Q: What surface does the minibinder cover on this aralkylamine N-acetyltransferase from the mojavensis species complex?

Target sequence: MISGKNMQTHFEQEQDAYHLSMVEQNTCVVAVDEGESNKIVGVVLAGAQVPSDLENHRLMADKYGKFYKFMSEIEMEVNIFKRHGVSRVLYSHITAVERSMRGRGLGTRLTTAAMEVGRTMGFPLFVAYCTSFYSARQKQALGMKCIHAVAYADYKNERGEVVFEPPAPHTHVRYMMGIL

Starting binder: MIRDVKKAVIVDKDGNKRTIESDTGLTLLLYVSKDGRLVLSIENNETGQISRLPVKDSPYLLFDPEEFEVIDE

This is the structural model for those sequences.
């Protein structure tokens, strides 16, 4: 039965389609527990980004609310393709890990696997937006570098009001890049 | 939205990896739980198993809950 899906917002429907498109690219990785009949216990959703995606995201920046607008503005300011002279990157979109698997380094291992998929498929760079202090440290420990950062306190709407107030210790979004 | 997954990389608890190809695919749903956390639901279409995975890293961790349907119950 799909009765619950009838209440999805337009944004959620577009995001579900985006996530499925990443799976179709064969750029996603899952962790399974073989002792539990290969139950999926973790995932990285990642997909290709190309220069035309920058323009598409810019055109849609105001459509889906403040998160999408913020990410689109960072993406355009960085312009990874011009900055590094590349025609595509592997973008890590979501890391999700079962609660019982916390503290076992599974997120790090999944990201390592996603980077290896990217290397094997000939991607020159692996990129992620780290919205938390902890995710940025994880990516740094994997050899990724912060090439751009925005303090949440500095991101204001047109009325001069701070838009995002995440709890401590999260102070910046960081654009993280790894060479593959 | 339902699409088949044709390939996945498995990472075990010790960090070893191997590749699985699956023609049965996965069903993905991103939603907000009633406690306000972003969750990725993954159904293995071959086994019917459902994994509900709290998002640990994503730009959407700063999302306004009003941008997602809250699945509460």
């Amino acid at each position: 039965m799909i009765s619950g899906k009838n209440m999805q917002t337009h944004f959620e429907q577009e995001q579900d389609a985006y996530h499925l498109s990443m799976v179709e690219q064969n750029t996603c990785v899952v962790a399974v527990d073989e002792g539990e009949s290969n139950k999926i216990v973790g995932v990285v959703l990642a997909g290709a980004q190309v220069p035309s995606d920058l323009e598409n995201h810019r055109l849609m920046a105001d459509k889906y609310g403040k998160f999408y607008k913020f990410m689109s503005e960072i993406e355009m300011e960085v312009n990874i393709f011009k900055r590094h002279g590349v025609s595509r990157v592997l973008y890590s979109h979501i890391t999700a890990v079962e609660r019982s698997m916390r503290g076992r380094g599974l997120g790090t291992r999944l990201t390592t696997a996603a980077m290896e998929v990217g290397r094997t498929m000939g991607f020159p760079l692996f990129v992620a937006y780290c919205t938390s202090f902890y995710s940025a440290r994880q990516k740094q420990a994997l050899g990724m570098k912060c090439i751009h950062a925005v303090a949440y306190a500095d991101y204001k709407n047109e009325r001069g009001e701070v838009v995002f107030e995440p709890p401590a210790p999260h102070t910046h979004v960081r654009y993280m890049m790894g060479i593959l | 939205m339902i699409r088949d997954v044709k390939k996945a990389v498995i990472v075990d608890k010790d960090g070893n990896k191997r590749t699985i190809e699956s023609d049965t695919g996965l069903t993905l749903l991103l939603y907000v739980s009633k406690d306000g956390r972003l969750v990725l639901s993954i159904e293995n279409n071959e086994t019917g198993q459902i994994s509900r995975l709290p998002v640990k890293d994503s730009p959407y961790l700063l999302f306004d809950p009003e941008e997602f349907e809250v699945i509460d119950e």

A: It covers a largely hydrophobic patch of strands and neighboring helices. The binder's fifth strand pairs with the target's backbone at Thr95 and Val97, and the following loop reaches the target's Phe11 and Phe67. All structures and binding changes here are computational predictions, not observations. Each step is compared with the working design, the best so far.

Q: What does D4V do, in the binder's first strand?

A: Predicted affinity is about unchanged, so the mutation is not kept. Asp4 has no steady contact, whereas valine rests against the target's Asn26. The binder shifts and its first residues gain contacts, with no net benefit.

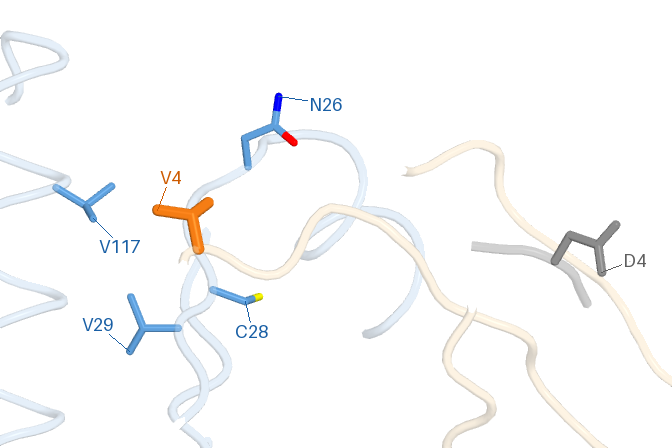
D4V near target Asn26 and Val29, with the old binder overlaid on the new pose (old side chain gray, new orange, target residues blue). In every panel, a dashed line is a polar contact in that particular model; the text goes by what most predictions agree on, which may be fewer bonds.

Q: What about L30R, L40I and Q49E, in the third, fourth and fifth strands?

A: Together they are predicted to weaken binding, and are dropped. Originally Leu30 lies against the target's His19 and Ile94, Leu40 meets its Leu45, and Gln49 hydrogen-bonds to its Glu36 backbone. The variant cannot be placed reliably. Burying arginine's charge could be costly, but the three effects cannot be separated.

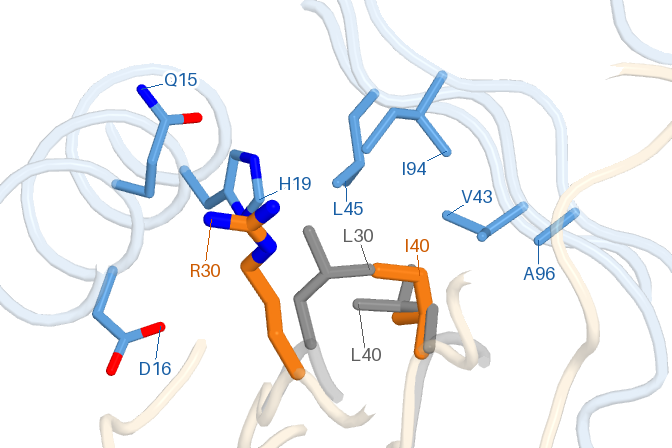
L30R and L40I near target His19, Leu45 and Ile94.

Q: Next come R3E in the first strand, and P59F and E69D in the long loop.

A: The modelled interface is about as good as before, and the starting design stays. Position 3 loses its salt bridge to the target's Glu24, while Asp69 gains one to its Lys5. As the pose shifts, position 59 trades the target's Met71 and His93 for Ser132 and His170. Gains and losses may cancel.

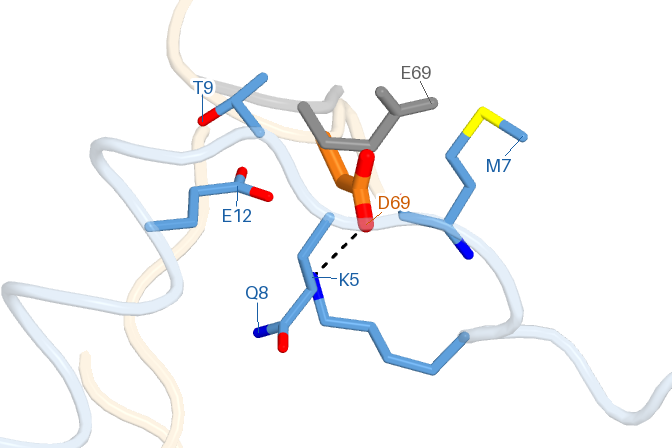
E69D near target Lys5 and Glu12.

Q: And V55W in the fifth strand, with P59Q?

A: This variant is less likely to bind, by the model, and is set aside. Val55 normally sits on the target's Ile94, and Pro59 on its Met71 and His93. No dependable pose emerges afterward. Tryptophan may crowd the paired strands, or glutamine may loosen the loop.

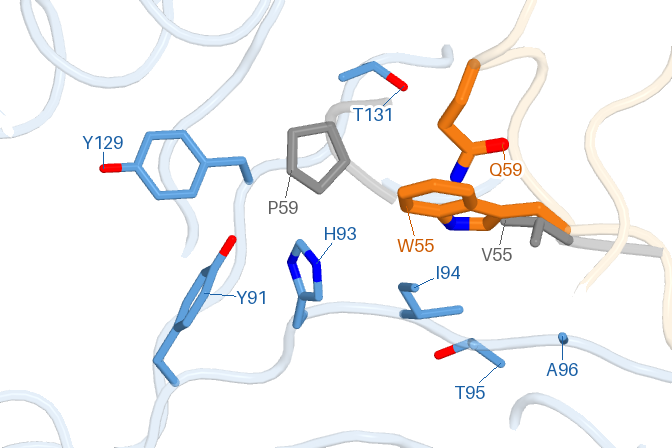
V55W and P59Q near target His93, Ile94 and Thr95.

Q: What happens with P54E in that strand and E67Y in the loop?

A: The pair is expected to enhance affinity and enters the working design. Glu54 preserves proline's backbone hydrogen bond to the target's Val97 and adds salt bridges to its Arg99 and Arg102. Tyr67, like the glutamate it replaces, touches the target's Phe11, now offering an aromatic ring. Charge pairing and ring packing could each contribute.

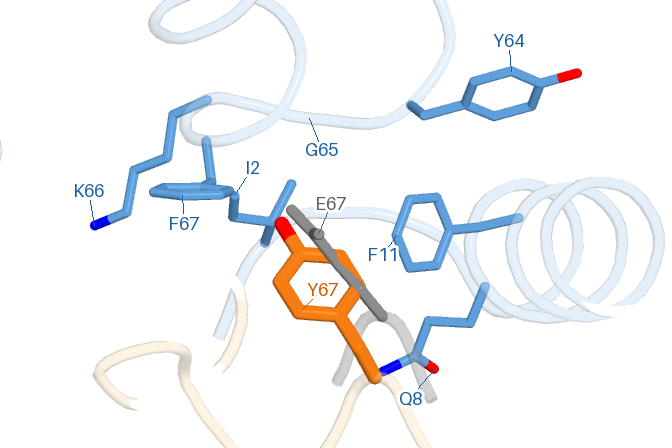
E67Y near target Phe11, Tyr64 and Phe67.

Q: How do the loop mutations K13S and P59F fare?

A: Predicted affinity holds roughly level, and neither is adopted. Ser13 keeps lysine's backbone hydrogen bond to the target's Arg109. Position 59 moves from the target's Phe67 and His93 to Pro166, Pro167 and His170. In the shifted pose, the binder's Asp57 loses its bonds to the target's Thr95 and Lys139, perhaps offsetting the new packing.

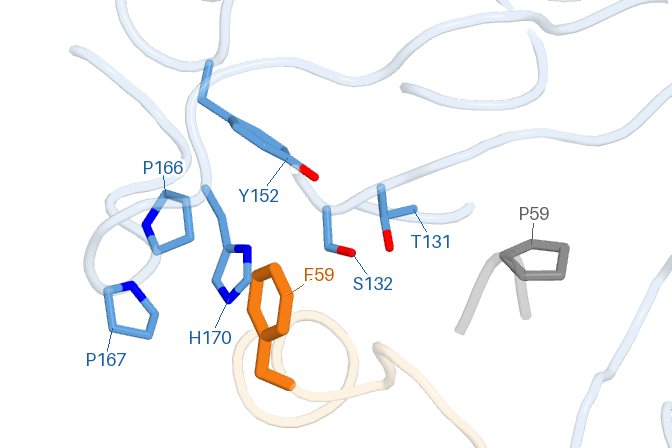
P59F near target Pro166, Pro167 and His170, with the old binder overlaid on the new pose.

Q: What about the strand mutations L40F, R52K and L53I?

A: Predicted affinity falls sharply, so the working design stands. Beforehand, Leu40 contacts the target's Leu45 and Ala96, Arg52 only grazes its Glu98, and Leu53 nestles between target segments Val41–Val43 and Ala96–Glu98. The variant's placement is uncertain. Isoleucine branches nearer the backbone and might fit that hollow poorly, though no mutation is tested alone.

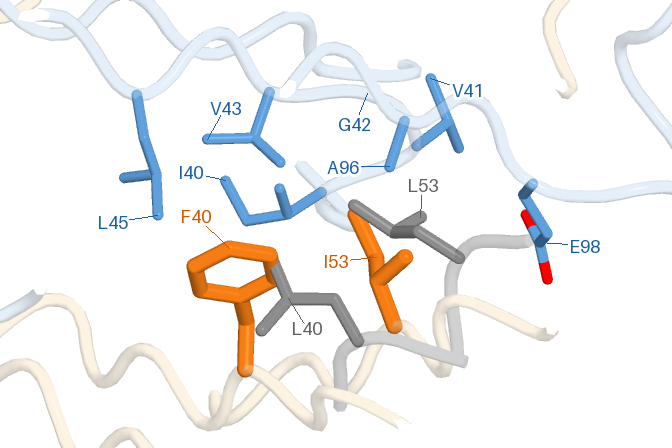
L53I and L40F near target Val41, Val43, Leu45 and Ala96.

Q: And T24E with P59F, both in loops?

A: The modelled interface deteriorates greatly, and both are discarded. Thr24 has no lasting target contact, Pro59 meets the target's Phe67 and His93, and the variant finds no convincing pose. Phe59 is tolerated in other combinations, which casts suspicion on Glu24 or the pairing, but the contacts offer no explanation.

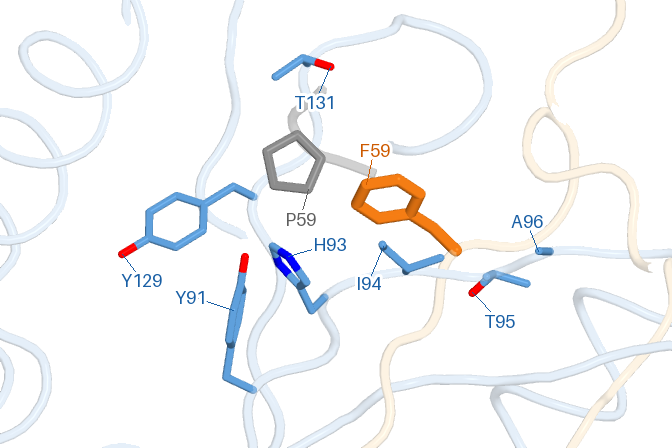
P59F near target His93 and Tyr129, with the variant overlaid on the earlier design's pose.

Q: What do R3N and I10L do, in the first two strands?

A: They leave predicted binding much the same and are not retained. Asn3 merely brushes the target's Leu20, as arginine does. Leu10 settles against the target's Val32, which isoleucine only skims, apparently to little effect.

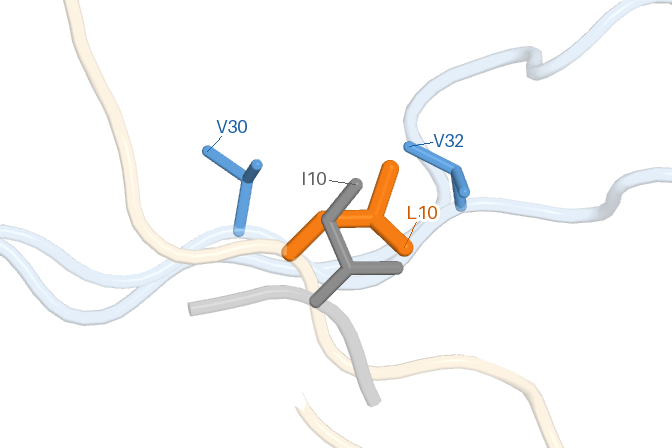
I10L near target Val30 and Val32.

Q: What about the strand mutations L30I and L53I?

A: They are expected to reduce affinity severely and are left behind. Leu30 ordinarily rests on the target's His19 and Ile94, and Leu53 fills the hollow by its Val43 and Ala96. With isoleucines, the model cannot settle on a pose. Hydrophobicity hardly changes, so shape probably matters at one or both positions.

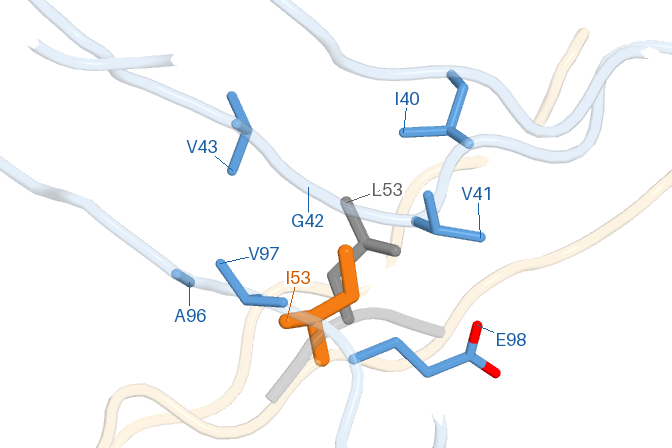
L53I near target Val41, Val43, Ala96 and Val97.

Q: And I10A on its own?

A: The modelled interface improves, and Ala10 joins the working design. Isoleucine only just reaches the target's Val30 and Val32, and alanine makes no steady contact. Elsewhere, the binder's Tyr60 leaves the target's Phe11, gaining a hydrogen bond to His93 and packing on Ile94. The benefit seems indirect, and these contacts do not fully explain it.

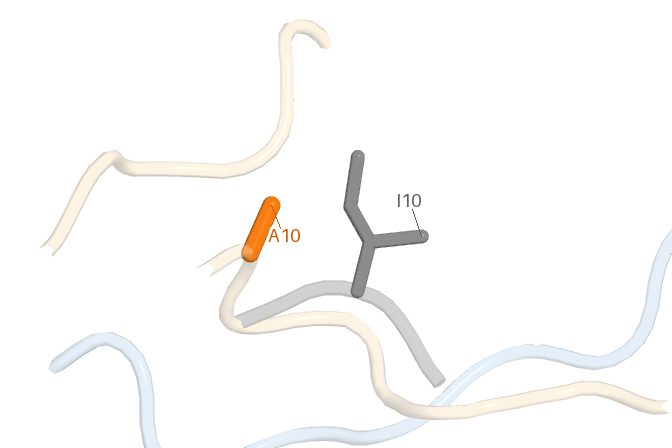
I10A, with the old binder overlaid on the new pose and no target residue close enough to draw.

Q: Next are D4S and L53N in strands, with A8V in a loop.

A: The combination is predicted to weaken binding and is not carried forward. Ser4 loses the salt bridge that Asp4 now makes with the target's Arg109. Val8 touches the target's Val30, as alanine does. Asn53 hydrogen-bonds to the target's Gly42 backbone but gives up much of leucine's packing, including Val41 and Val43. Either loss could be responsible.

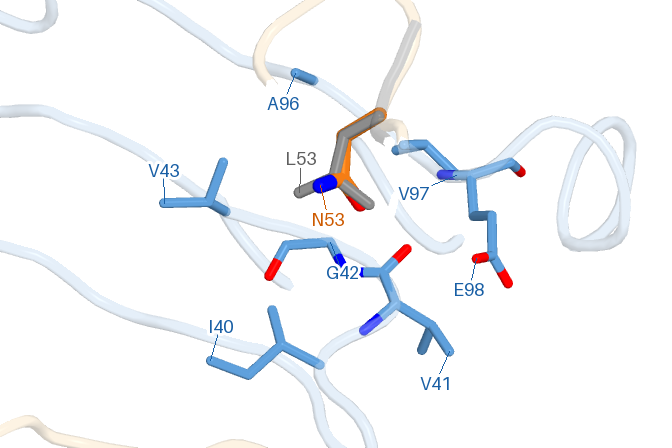
L53N near target Gly42, Ala96 and Val97.

Q: How about K7E in a loop, with V11I and L40F in strands?

A: Predicted affinity rises, and all three pass into the working design. Glu7 loses lysine's contact with the target's Val117, and position 11 makes no steady contact either way. Where Leu40 meets the target's Leu45, Phe40 also reaches His19, Val43 and Ile94. Fuller packing is a plausible cause, though it is not isolated. The earlier setback with Phe40 may therefore reflect its accompanying mutations.

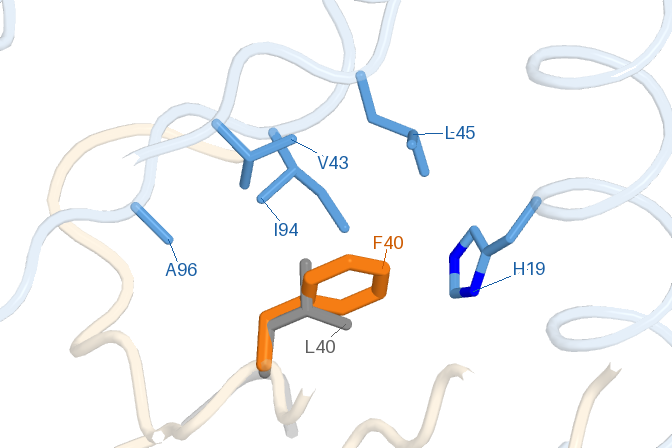
L40F near target His19, Val43, Leu45 and Ile94.

Q: What does K56I do, in the fifth strand?

A: The binder becomes less likely to bind, by the model, so lysine stays. Isoleucine keeps the backbone pairing with the target's Thr95, adds packing there and removes a positive charge near its Arg102. However, the binder's Phe40 loses contact with the target's Ile94, and Ser58 loses its hydrogen bond to the target's His93. Disturbing these contacts may outweigh the local gain.

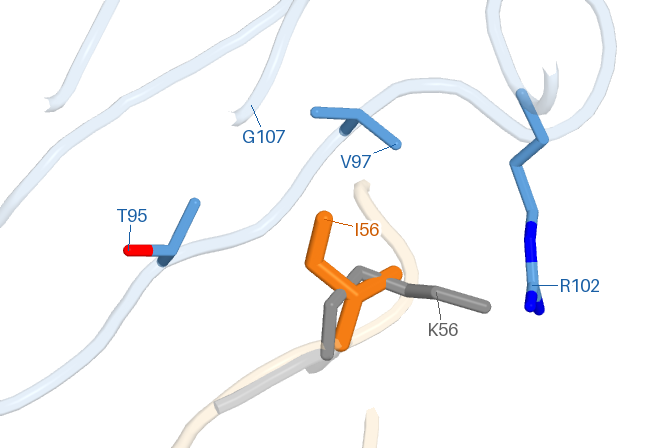
K56I near target Thr95, Val97 and Arg102.

Q: And K56I together with P59L?

A: Predicted affinity drops steeply, and the working design is unchanged. Ile56 again lies on the target's Thr95 and Val97. Pro59 sits against the target's Met71 and Tyr129, whereas leucine scarcely reaches Thr131, and the binder's Asp57 loses its backbone pairing with the target's Thr95. The loss exceeds that of K56I alone, suggesting that proline helps hold the loop in place here.

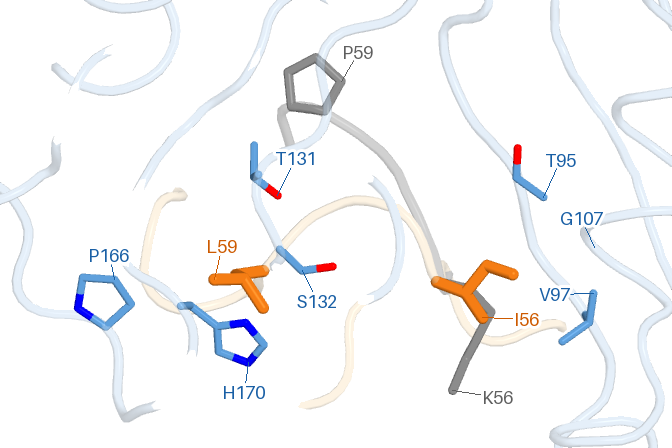
K56I and P59L near target Thr95, Val97 and Thr131.

Q: Which design comes out best overall?

A: The one carrying K7E, A10 from I10A, V11I, L40F, P54E and E67Y. It is predicted to bind far better than the start, with a confidently modelled interface.

Final binder: MIRDVKEAVAIDKDGNKRTIESDTGLTLLLYVSKDGRLVFSIENNETGQISRLEVKDSPYLLFDPEYFEVIDE

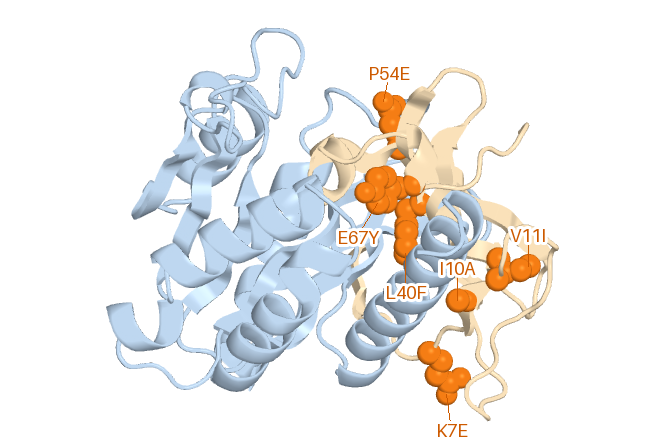
The final complex, with the target pale blue, the binder pale orange and side chains that differ from the start as orange spheres.

Q: What does this target want from a binder?

A: The predictions favor a strand, binder positions 54 to 57, paired with the target's Thr95 and Val97, with Asp57 reaching the target's Lys139. Beside it they favor well-fitted hydrophobic side chains: Leu53 by the target's Val43 and Ala96, Phe40 across its His19, Leu45 and Ile94, plus Leu30 and Val55. In the loop, the binder's Tyr60 hydrogen-bonds to the target's Gln15, His19 and His93, while its aromatic Phe63, Tyr67 and Phe68 gather around the target's Phe11.

Glutamate at binder position 54 may suit the nearby target arginines, although its salt bridges are absent from the final model. Small alanine is favored at 10, lysine over isoleucine at 56, and proline is the safest choice at 59. The predictions discourage isoleucine or asparagine at 53, arginine or isoleucine at 30, and tryptophan at 55, with the caution that each appears only alongside other mutations.